Side-chain substitutions in an antibody Fv against a Ramlibacter tautomerase family protein

The target was a tautomerase family protein from Ramlibacter, with this sequence: MPYVRIELPPVVSKEAAHRIGDAVHEAMVETIAVPPDDKFQLITQHPAGAIVCTPEYLGVKHTERALFIQIFLAPGRTLQQKRALYAMVARDVARAADVSPSDVLISLVETLRENWSFGDGIAHYTL

The starting antibody Fv, numbered sequentially along each chain, was: VH: QVQLVQSGAEVKKPGSSVKVSCKASGGTFSGRNISWVRQAPGQGLEWMGWILPIGSNTNYAQKFQGRVIITADESSNTAYMELNSLKSEDTAVYYCAKRIKIKGKGGRYSYSWALDIWGQGTMVTVSS VL: DIVLTQTPLSLPVSLGDQASISCRSSQSLLSIFGNNYFHWYLQKPGQSPKLLIYKVSNRASGVPDRFSGSGSGTDFTLKISRVEAEDLGVYFCSQTQYNFIYTFGAGTKLELK

Backbone model:
């Protein structure tokens, strides 16, 4: 089960925020074999000044429309799967948010299976 | 309404190769894997593999590993399945198939996880 | 490796009959999230397979309500309340793994007596 945090600048509407969440989930289903019904997202629209992004990094230029996506998942996906995920998320989120793909920043956090609890204080992935 | 249109029937000799095409019409491939499934005469369905055109990721059934090559060309909305070292037992109809989004109530989309759209099939005959 | 076993392989019927087709999986298809990624297809003579039922019990678009699916884990059933001529053909059960590996049953031919 992946867990997703989506950090949006103030220019992104609530309607667009839902489309962005759907775009991320669809990309995870298609590229990293996430079950379609396993959707767990936190979507936060931040006030002006709360998101700080360097204007240029590694040859990529960023604007005030930059948004951040953090995906927590169990280990085991290949580099090829991750590259496809980044490409699809960047394309589809940029379309949904009306931003450049350059403003879509992604981080994957691989989390050992023993480090998950989905409620009731149980380590569900160790059972 | 997306349709998958496949190349025409082929007759091949044992030991040769075949390359079947699958073109998306009335829409695009984009964002979903394209699967290949075959059916020998009078037999059931057998999944061969898929390609995800973005990133060119593939997954092949173990039975076909080393003999099948699945590729895609996003600019032409066409996927290809190449099967090498053909034998008479490779005589079959070859289908491409894909998933589509299912429109739910309230305008939200979901997935079936099944193969929703199938090409018309391509008969490949390997004569001994 | 998941094996799907359909019974019967041939099902002779008269029009208007009820029909029931079973499919058994060699392994449970129930995910830890409570989903069964199990489907039914119909293939009419000379045609491509068409999705009939997805995720056990959901009818695909345009599929009449005389078709119903049920089951969980290892045992699944397709029922047709009143067979019509357009329902004749070969029925395949199928499962989808999370990495989009598909397996199919051998098929059940629904045919007139």
């Amino acid at each position: 089960m992946p867990y997703v945090r989506i950090e949006l600048p103030p220019v992104v509407s609530k309607e667009a925020a839902h489309r962005i969440g759907d775009a991320v989930h669809e990309a995870m289903v298609e590229t990293i074999a996430v079950p379609p019904d396993d959707k767990f997202q936190l979507i936060t629209q931040h006030p002006a000044g709360a998101i700080v992004c360097t204007p240029e990094y590694l040859g990529v230029k960023h604007t005030e429309r930059a948004l951040f996506i953090q995906i927590f998942l169990a280990p085991g996906r290949t580099l090829q799967q991750k590259r496809a995920l980044y490409a699809m998320v960047a394309r589809d989120v940029a379309r949904a948010a009306d931003v450049s793909p350059s403003d879509v920043l992604i981080s994957l956090v691989e989390t050992l299976r023993e480090n998950w609890s989905f409620g009731d204080g149980i380590a569900h992935y160790t059972l | 309404q997306v349709q998958l249109v496949q190349s025409g029937a082929e007759v091949k000799k044992p030991g040769s190769s075949v390359k079947v095409s699958c073109k998306a019409s009335g829409g695009t491939f984009s964002g979903r894997n394209i699967s290949w499934v075959r059916q020998a005469p009078g037999q059931g369905l057998e999944w061969m593999g898929w390609i995800l055109p973005i990133g060119s990721n593939t997954n092949y059934a173990q039975k076909f590993q080393g003999r099948v090559i699945i590729t895609a060309d996003e600019s032409s909305n066409t996927a290809y399945m190449e099967l090498n070292s053909l034998k008479s037992e490779d005589t079959a109809v070859y289908y491409c198939a894909k998933r589509i989004k299912i429109k739910g109530k309230g305008g939200r989309y979901s997935y079936s996880w099944a193969l929703d759209i199938w090409g018309q099939g391509t008969m490949v005959t390997v004569s001994s | 490796d998941i094996v799907l076993t359909q019974t019967p392989l041939s099902l002779p019927v008269s029009l208007g009959d009820q029909a029931s087709i079973s499919c058994r999986s060699s392994q449970s298809l129930l995910s830890i999230f409570g989903n069964n990624y199990f489907h039914w297809y119909l293939q009419k003579p000379g045609q491509s397979p068409k999705l009939l039922i997805y995720k056990v019990s959901n009818r695909a678009s345009g599929v009449p309500d005389r078709f119903s699916g049920s089951g969980s884990g290892t045992d699944f059933t397709l029922k047709i309340s009143r067979v019509e001529a357009e329902d004749l053909g070969v029925y395949f059960c199928s499962q989808t793994q999370y990495n989009f590996i598909y397996t199919f049953g051998a098929g059940t031919k629904l045919e007139l007596k």

Every complex described here was modelled, so the binding outcomes are predictions rather than measurements.

In the first step, VH p.Asn57Trp was expected to hurt binding. The original asparagine in CDR-H2 lay against target Gln80 and hydrogen-bonded to both its side chain and its backbone. Tryptophan gave no reliable model of the complex, perhaps because its bulky ring could not reproduce that close polar fit.

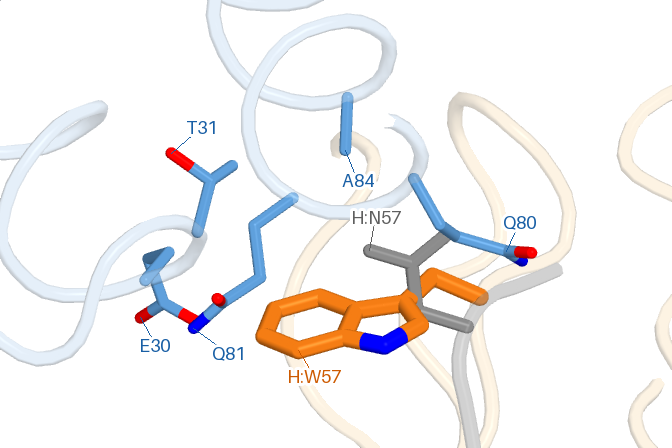
VH p.Asn57Trp near target Gln80, Gln81 and Ala84, with the old side chain in gray, the new one in orange and target residues in blue. The close-ups each come from a single predicted structure, whose polar contacts are dashed; the text follows the consensus of the predictions, so the two can differ.

VH p.Asn57Ser, at the same position, was also expected to hurt. Serine is small and polar, yet it too left the binding geometry uncertain. Excess bulk could not explain both results, which suggested that target Gln80 was best matched by the reach and bonding pattern of asparagine's amide.

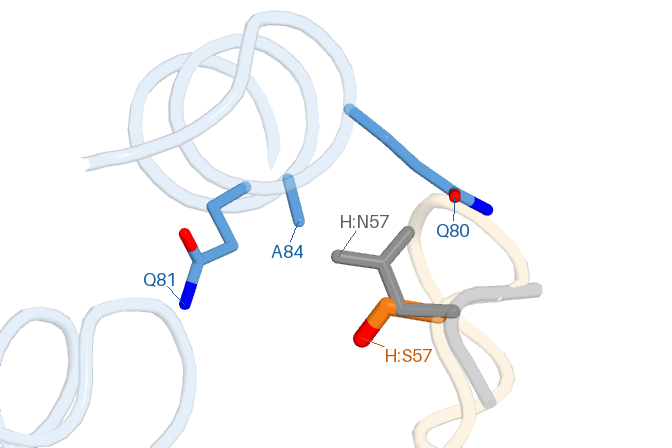
VH p.Asn57Ser beside target Gln80, Gln81 and Ala84.

The next step, VL p.Tyr37Arg in CDR-L1, was expected to weaken binding. The tyrosine had rested against target Pro36, whereas the arginine variant could not be placed with confidence. Although target Asp37 offered a negative charge nearby, a flexible cation was probably a poor replacement for an aromatic ring next to proline.

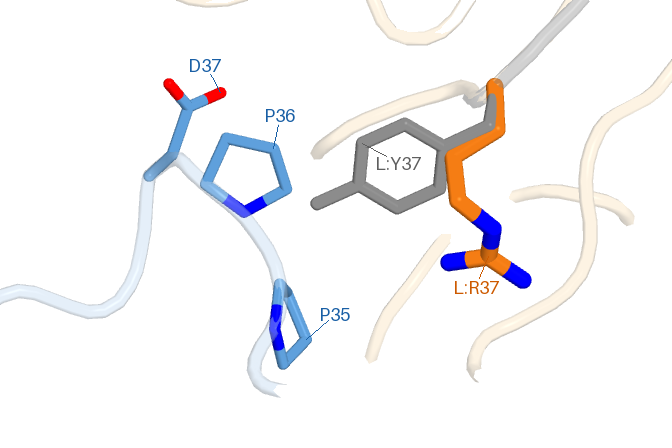
VL p.Tyr37Arg, laid onto the earlier design's pose, with target Pro35, Pro36 and Asp37.

In CDR-H3, VH p.Arg108Tyr was expected to hurt. The arginine formed a salt bridge with target Asp22 while lying close to the like charge of target Lys39. Tyrosine removed the charge behind both interactions, and no dependable pose emerged. The attraction had apparently been worth more than the repulsion cost.

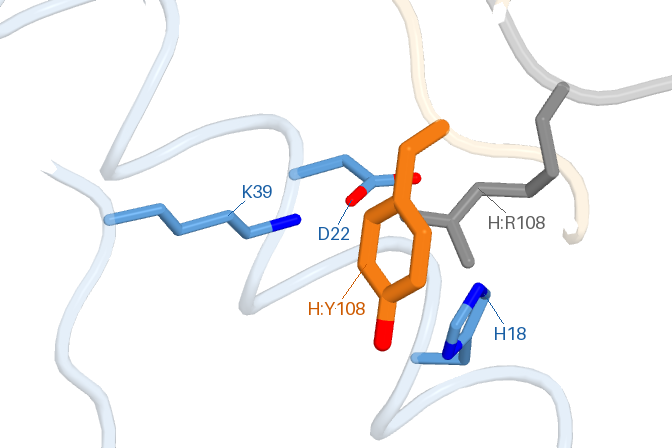
VH p.Arg108Tyr with target His18, Asp22 and Lys39.

VH p.Trp113Leu, also in CDR-H3, was expected to help greatly and became the running best. Tryptophan had covered target Pro35 and Pro36, while leucine met only Pro36. Elsewhere, VL Phe33 came to lie against target Asp37, VL Tyr37 hydrogen-bonded to that aspartate, and VL Tyr98 reached target Pro36.

In exchange, the interface gave up a backbone hydrogen bond between VH Asn33 and target Glu30, the contact of VL Ile32 with target Tyr125, and the salt bridge from VL Lys55 to target Asp37. The smaller side chain may have let the VL loops settle more favorably around the target's proline-rich loop.

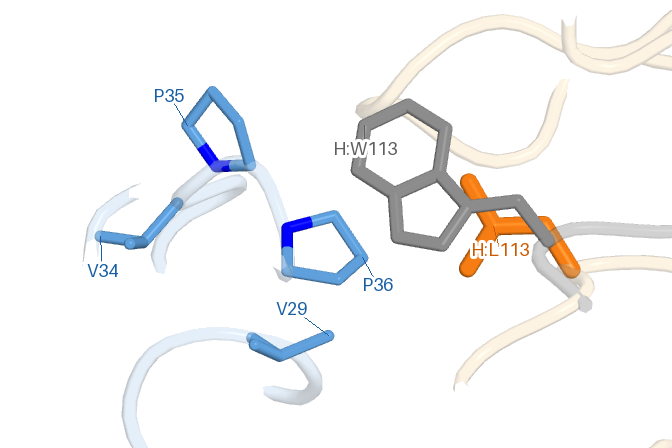
VH p.Trp113Leu among target Val29, Val34, Pro35 and Pro36.

With Leu113 carried forward in VH, the CDR-H2 substitution VH p.Ile54Thr was expected to hurt. Isoleucine sat on the helical patch formed by target Ala87 and Met88. Threonine kept both contacts and added a hydrogen bond to target Arg91, but that bond seemingly did not repay the loss of nonpolar surface.

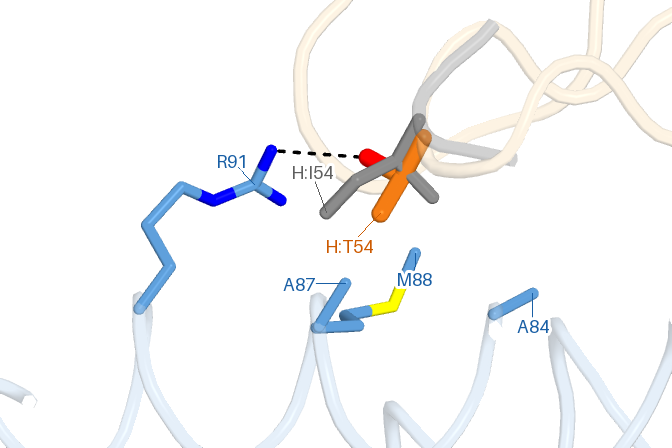
VH p.Ile54Thr against target Ala87, Met88 and Arg91.

Nearby, VH p.Leu52Thr was likewise expected to hurt binding. Leucine's packing against target Thr31 gave way to a hydrogen bond with the backbone of target Glu30. VH Arg32 lost its salt bridge to that glutamate and lay instead against target Met88, near the positive charge of target Arg91. VH Ser30 gained a backbone hydrogen bond with that arginine, but VL Phe33 lost its contact with target Asp37, as did VL Tyr98 with target Pro36. Leucine had probably helped to hold the wider interface in register.

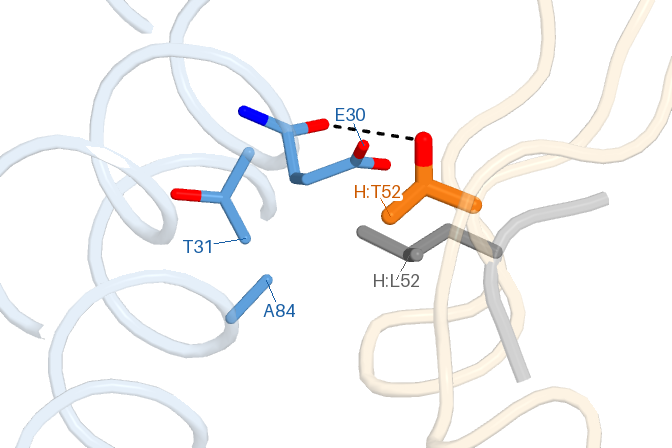
VH p.Leu52Thr with target Glu30, Thr31 and Ala84.

In CDR-H1, VH p.Gly31Asp was expected to help, and it joined the running best. Like the glycine, the aspartate only grazed target Glu30, Met88 and Arg91. Its neighbor VH Ser30 gained a hydrogen bond to target Arg91, while VH Lys101 stopped packing against target Glu26. Direct contacts did not explain the gain, although replacing glycine may have steadied the loop.

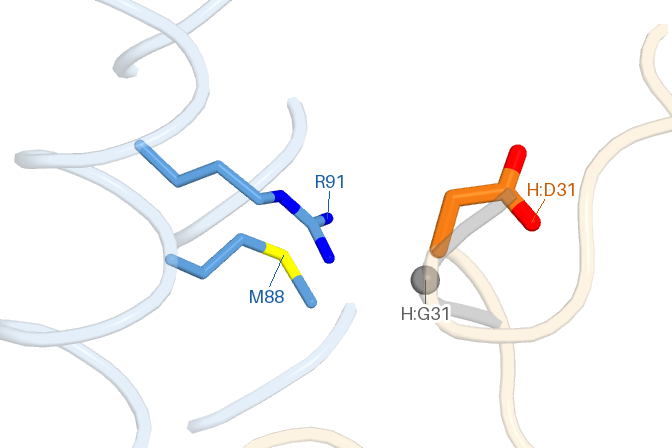
VH p.Gly31Asp near target Met88 and Arg91.

The following step, VH p.Arg99Thr in CDR-H3, was expected to hurt severely. Arginine had formed a salt bridge with target Glu30, and with threonine the model found no convincing arrangement. A short, neutral side chain could supply neither the reach nor the charge, so this ion pair was probably an anchor.

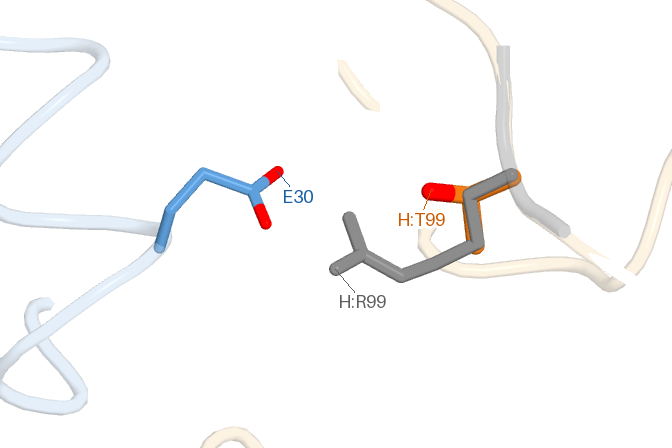
VH p.Arg99Thr and target Glu30.

VH p.Ile54Leu was expected to make little difference, and the running best kept its isoleucine. Both isomers lay against target Ala87 and Met88. Taken with the threonine result, this implied that the patch favored a sizeable nonpolar side chain but was tolerant of where it branched.

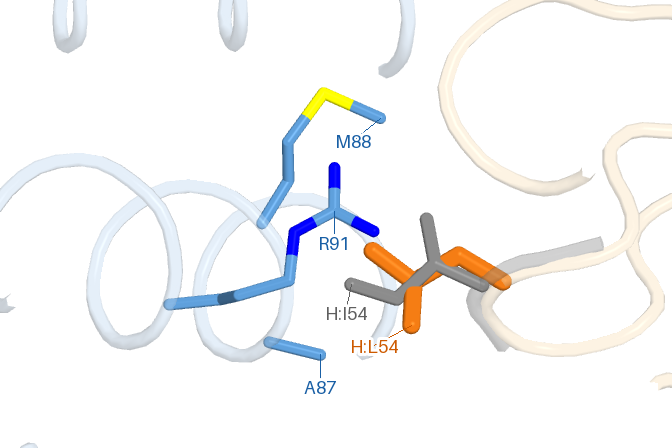
VH p.Ile54Leu against target Ala87, Met88 and Arg91.

Back in CDR-L1, VL p.Phe33Tyr was expected to help and was adopted into the running best. Phenylalanine had lain along target Asp37 and Asp38. Tyrosine preserved that packing and added hydrogen bonds to the backbone of target Asp37 and to target Asp38. The hydroxyl probably paid off because it found polar partners without sacrificing the ring.

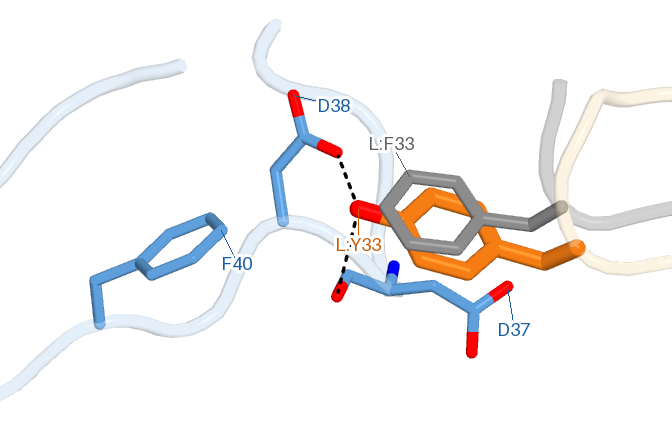
VL p.Phe33Tyr with target Asp37, Asp38 and Phe40.

A large loss of binding was expected from VH p.Arg32Tyr. In the running best, this CDR-H1 arginine made salt bridges to both Glu26 and Glu30, a turn apart on one target helix. The tyrosine variant yielded no trustworthy pose, consistent with a need for positive charge opposite the two carboxylates.

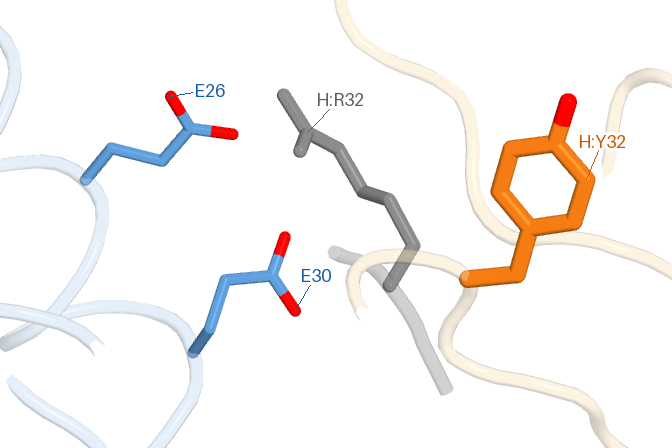
VH p.Arg32Tyr facing target Glu26 and Glu30.

VL p.Tyr37Val was expected to hurt badly. By then the tyrosine only brushed target Pro36 and Asp37, and valine made no lasting contact with the target. VL Tyr33 picked up target Pro35, but VH Tyr111 lost its contact with target Val29, as did VL Phe100 with target Glu30. So light a direct contact hardly explained the penalty. Since arginine had also hurt here, the ring may have served to support the surrounding loops.

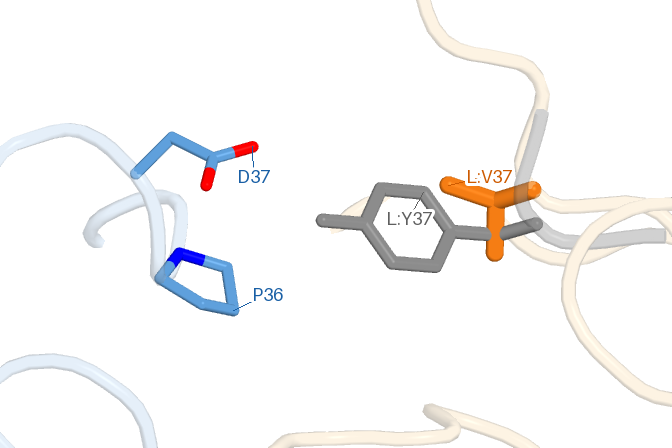
VL p.Tyr37Val beside target Pro36 and Asp37.

In CDR-L3, VL p.Tyr98Val was expected to hurt. Tyrosine spread across target Ala33, Pro35 and Pro36, whereas valine reached only Pro35. VH Tyr111 gained a contact with target Glu26, which apparently did not make up for the loss of a broad aromatic face over the loop.

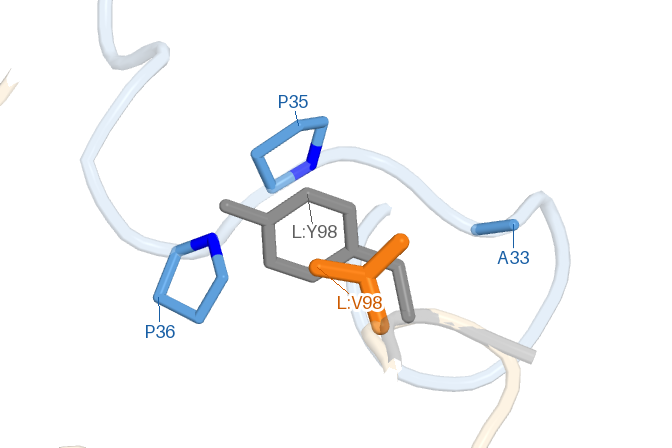
VL p.Tyr98Val with target Ala33, Pro35 and Pro36.

The best design overall combined VH p.Trp113Leu, VH p.Gly31Asp and VL p.Phe33Tyr. Its interface was modelled with confidence, and it was expected to bind far better than the starting Fv. Its sequence was: VH: QVQLVQSGAEVKKPGSSVKVSCKASGGTFSDRNISWVRQAPGQGLEWMGWILPIGSNTNYAQKFQGRVIITADESSNTAYMELNSLKSEDTAVYYCAKRIKIKGKGGRYSYSLALDIWGQGTMVTVSS VL: DIVLTQTPLSLPVSLGDQASISCRSSQSLLSIYGNNYFHWYLQKPGQSPKLLIYKVSNRASGVPDRFSGSGSGTDFTLKISRVEAEDLGVYFCSQTQYNFIYTFGAGTKLELK

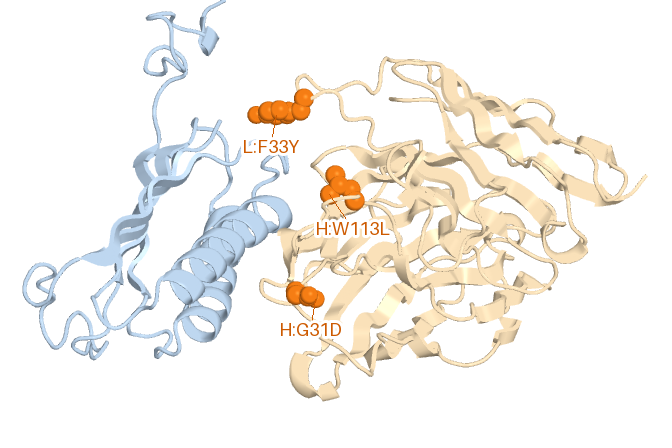
The whole final complex, with the target in pale blue, the binder in pale orange and the side chains that differ from the start as orange spheres.

For this target, the predictions favored long, positive side chains opposite Glu26 and Glu30. VH Arg32 and Arg99 were both very costly to replace, and VH Lys101 added an untested salt bridge to target Glu26. VH Arg108 also mattered in the starting design, although its bridge to target Asp22 did not persist. VH Asp31 was beneficial despite ending up near the like charge of target Glu26.

Against target Thr31, Ala87 and Met88, the predictions favored aliphatic side chains, with leucine at VH 52 and isoleucine or leucine at VH 54. Target Gln80 was best served by the amide of VH Asn57. Along the target loop from Ala33 to Asp38, the preference was for tyrosines at VL 33, 37 and 98, with leucine rather than tryptophan at VH 113.

The predictions argued against neutralizing the arginines, shrinking the VL tyrosines even where direct contact was light, and trading nonpolar packing for a hydrogen bond. An added polar group was favored where it left the existing side-chain surface intact.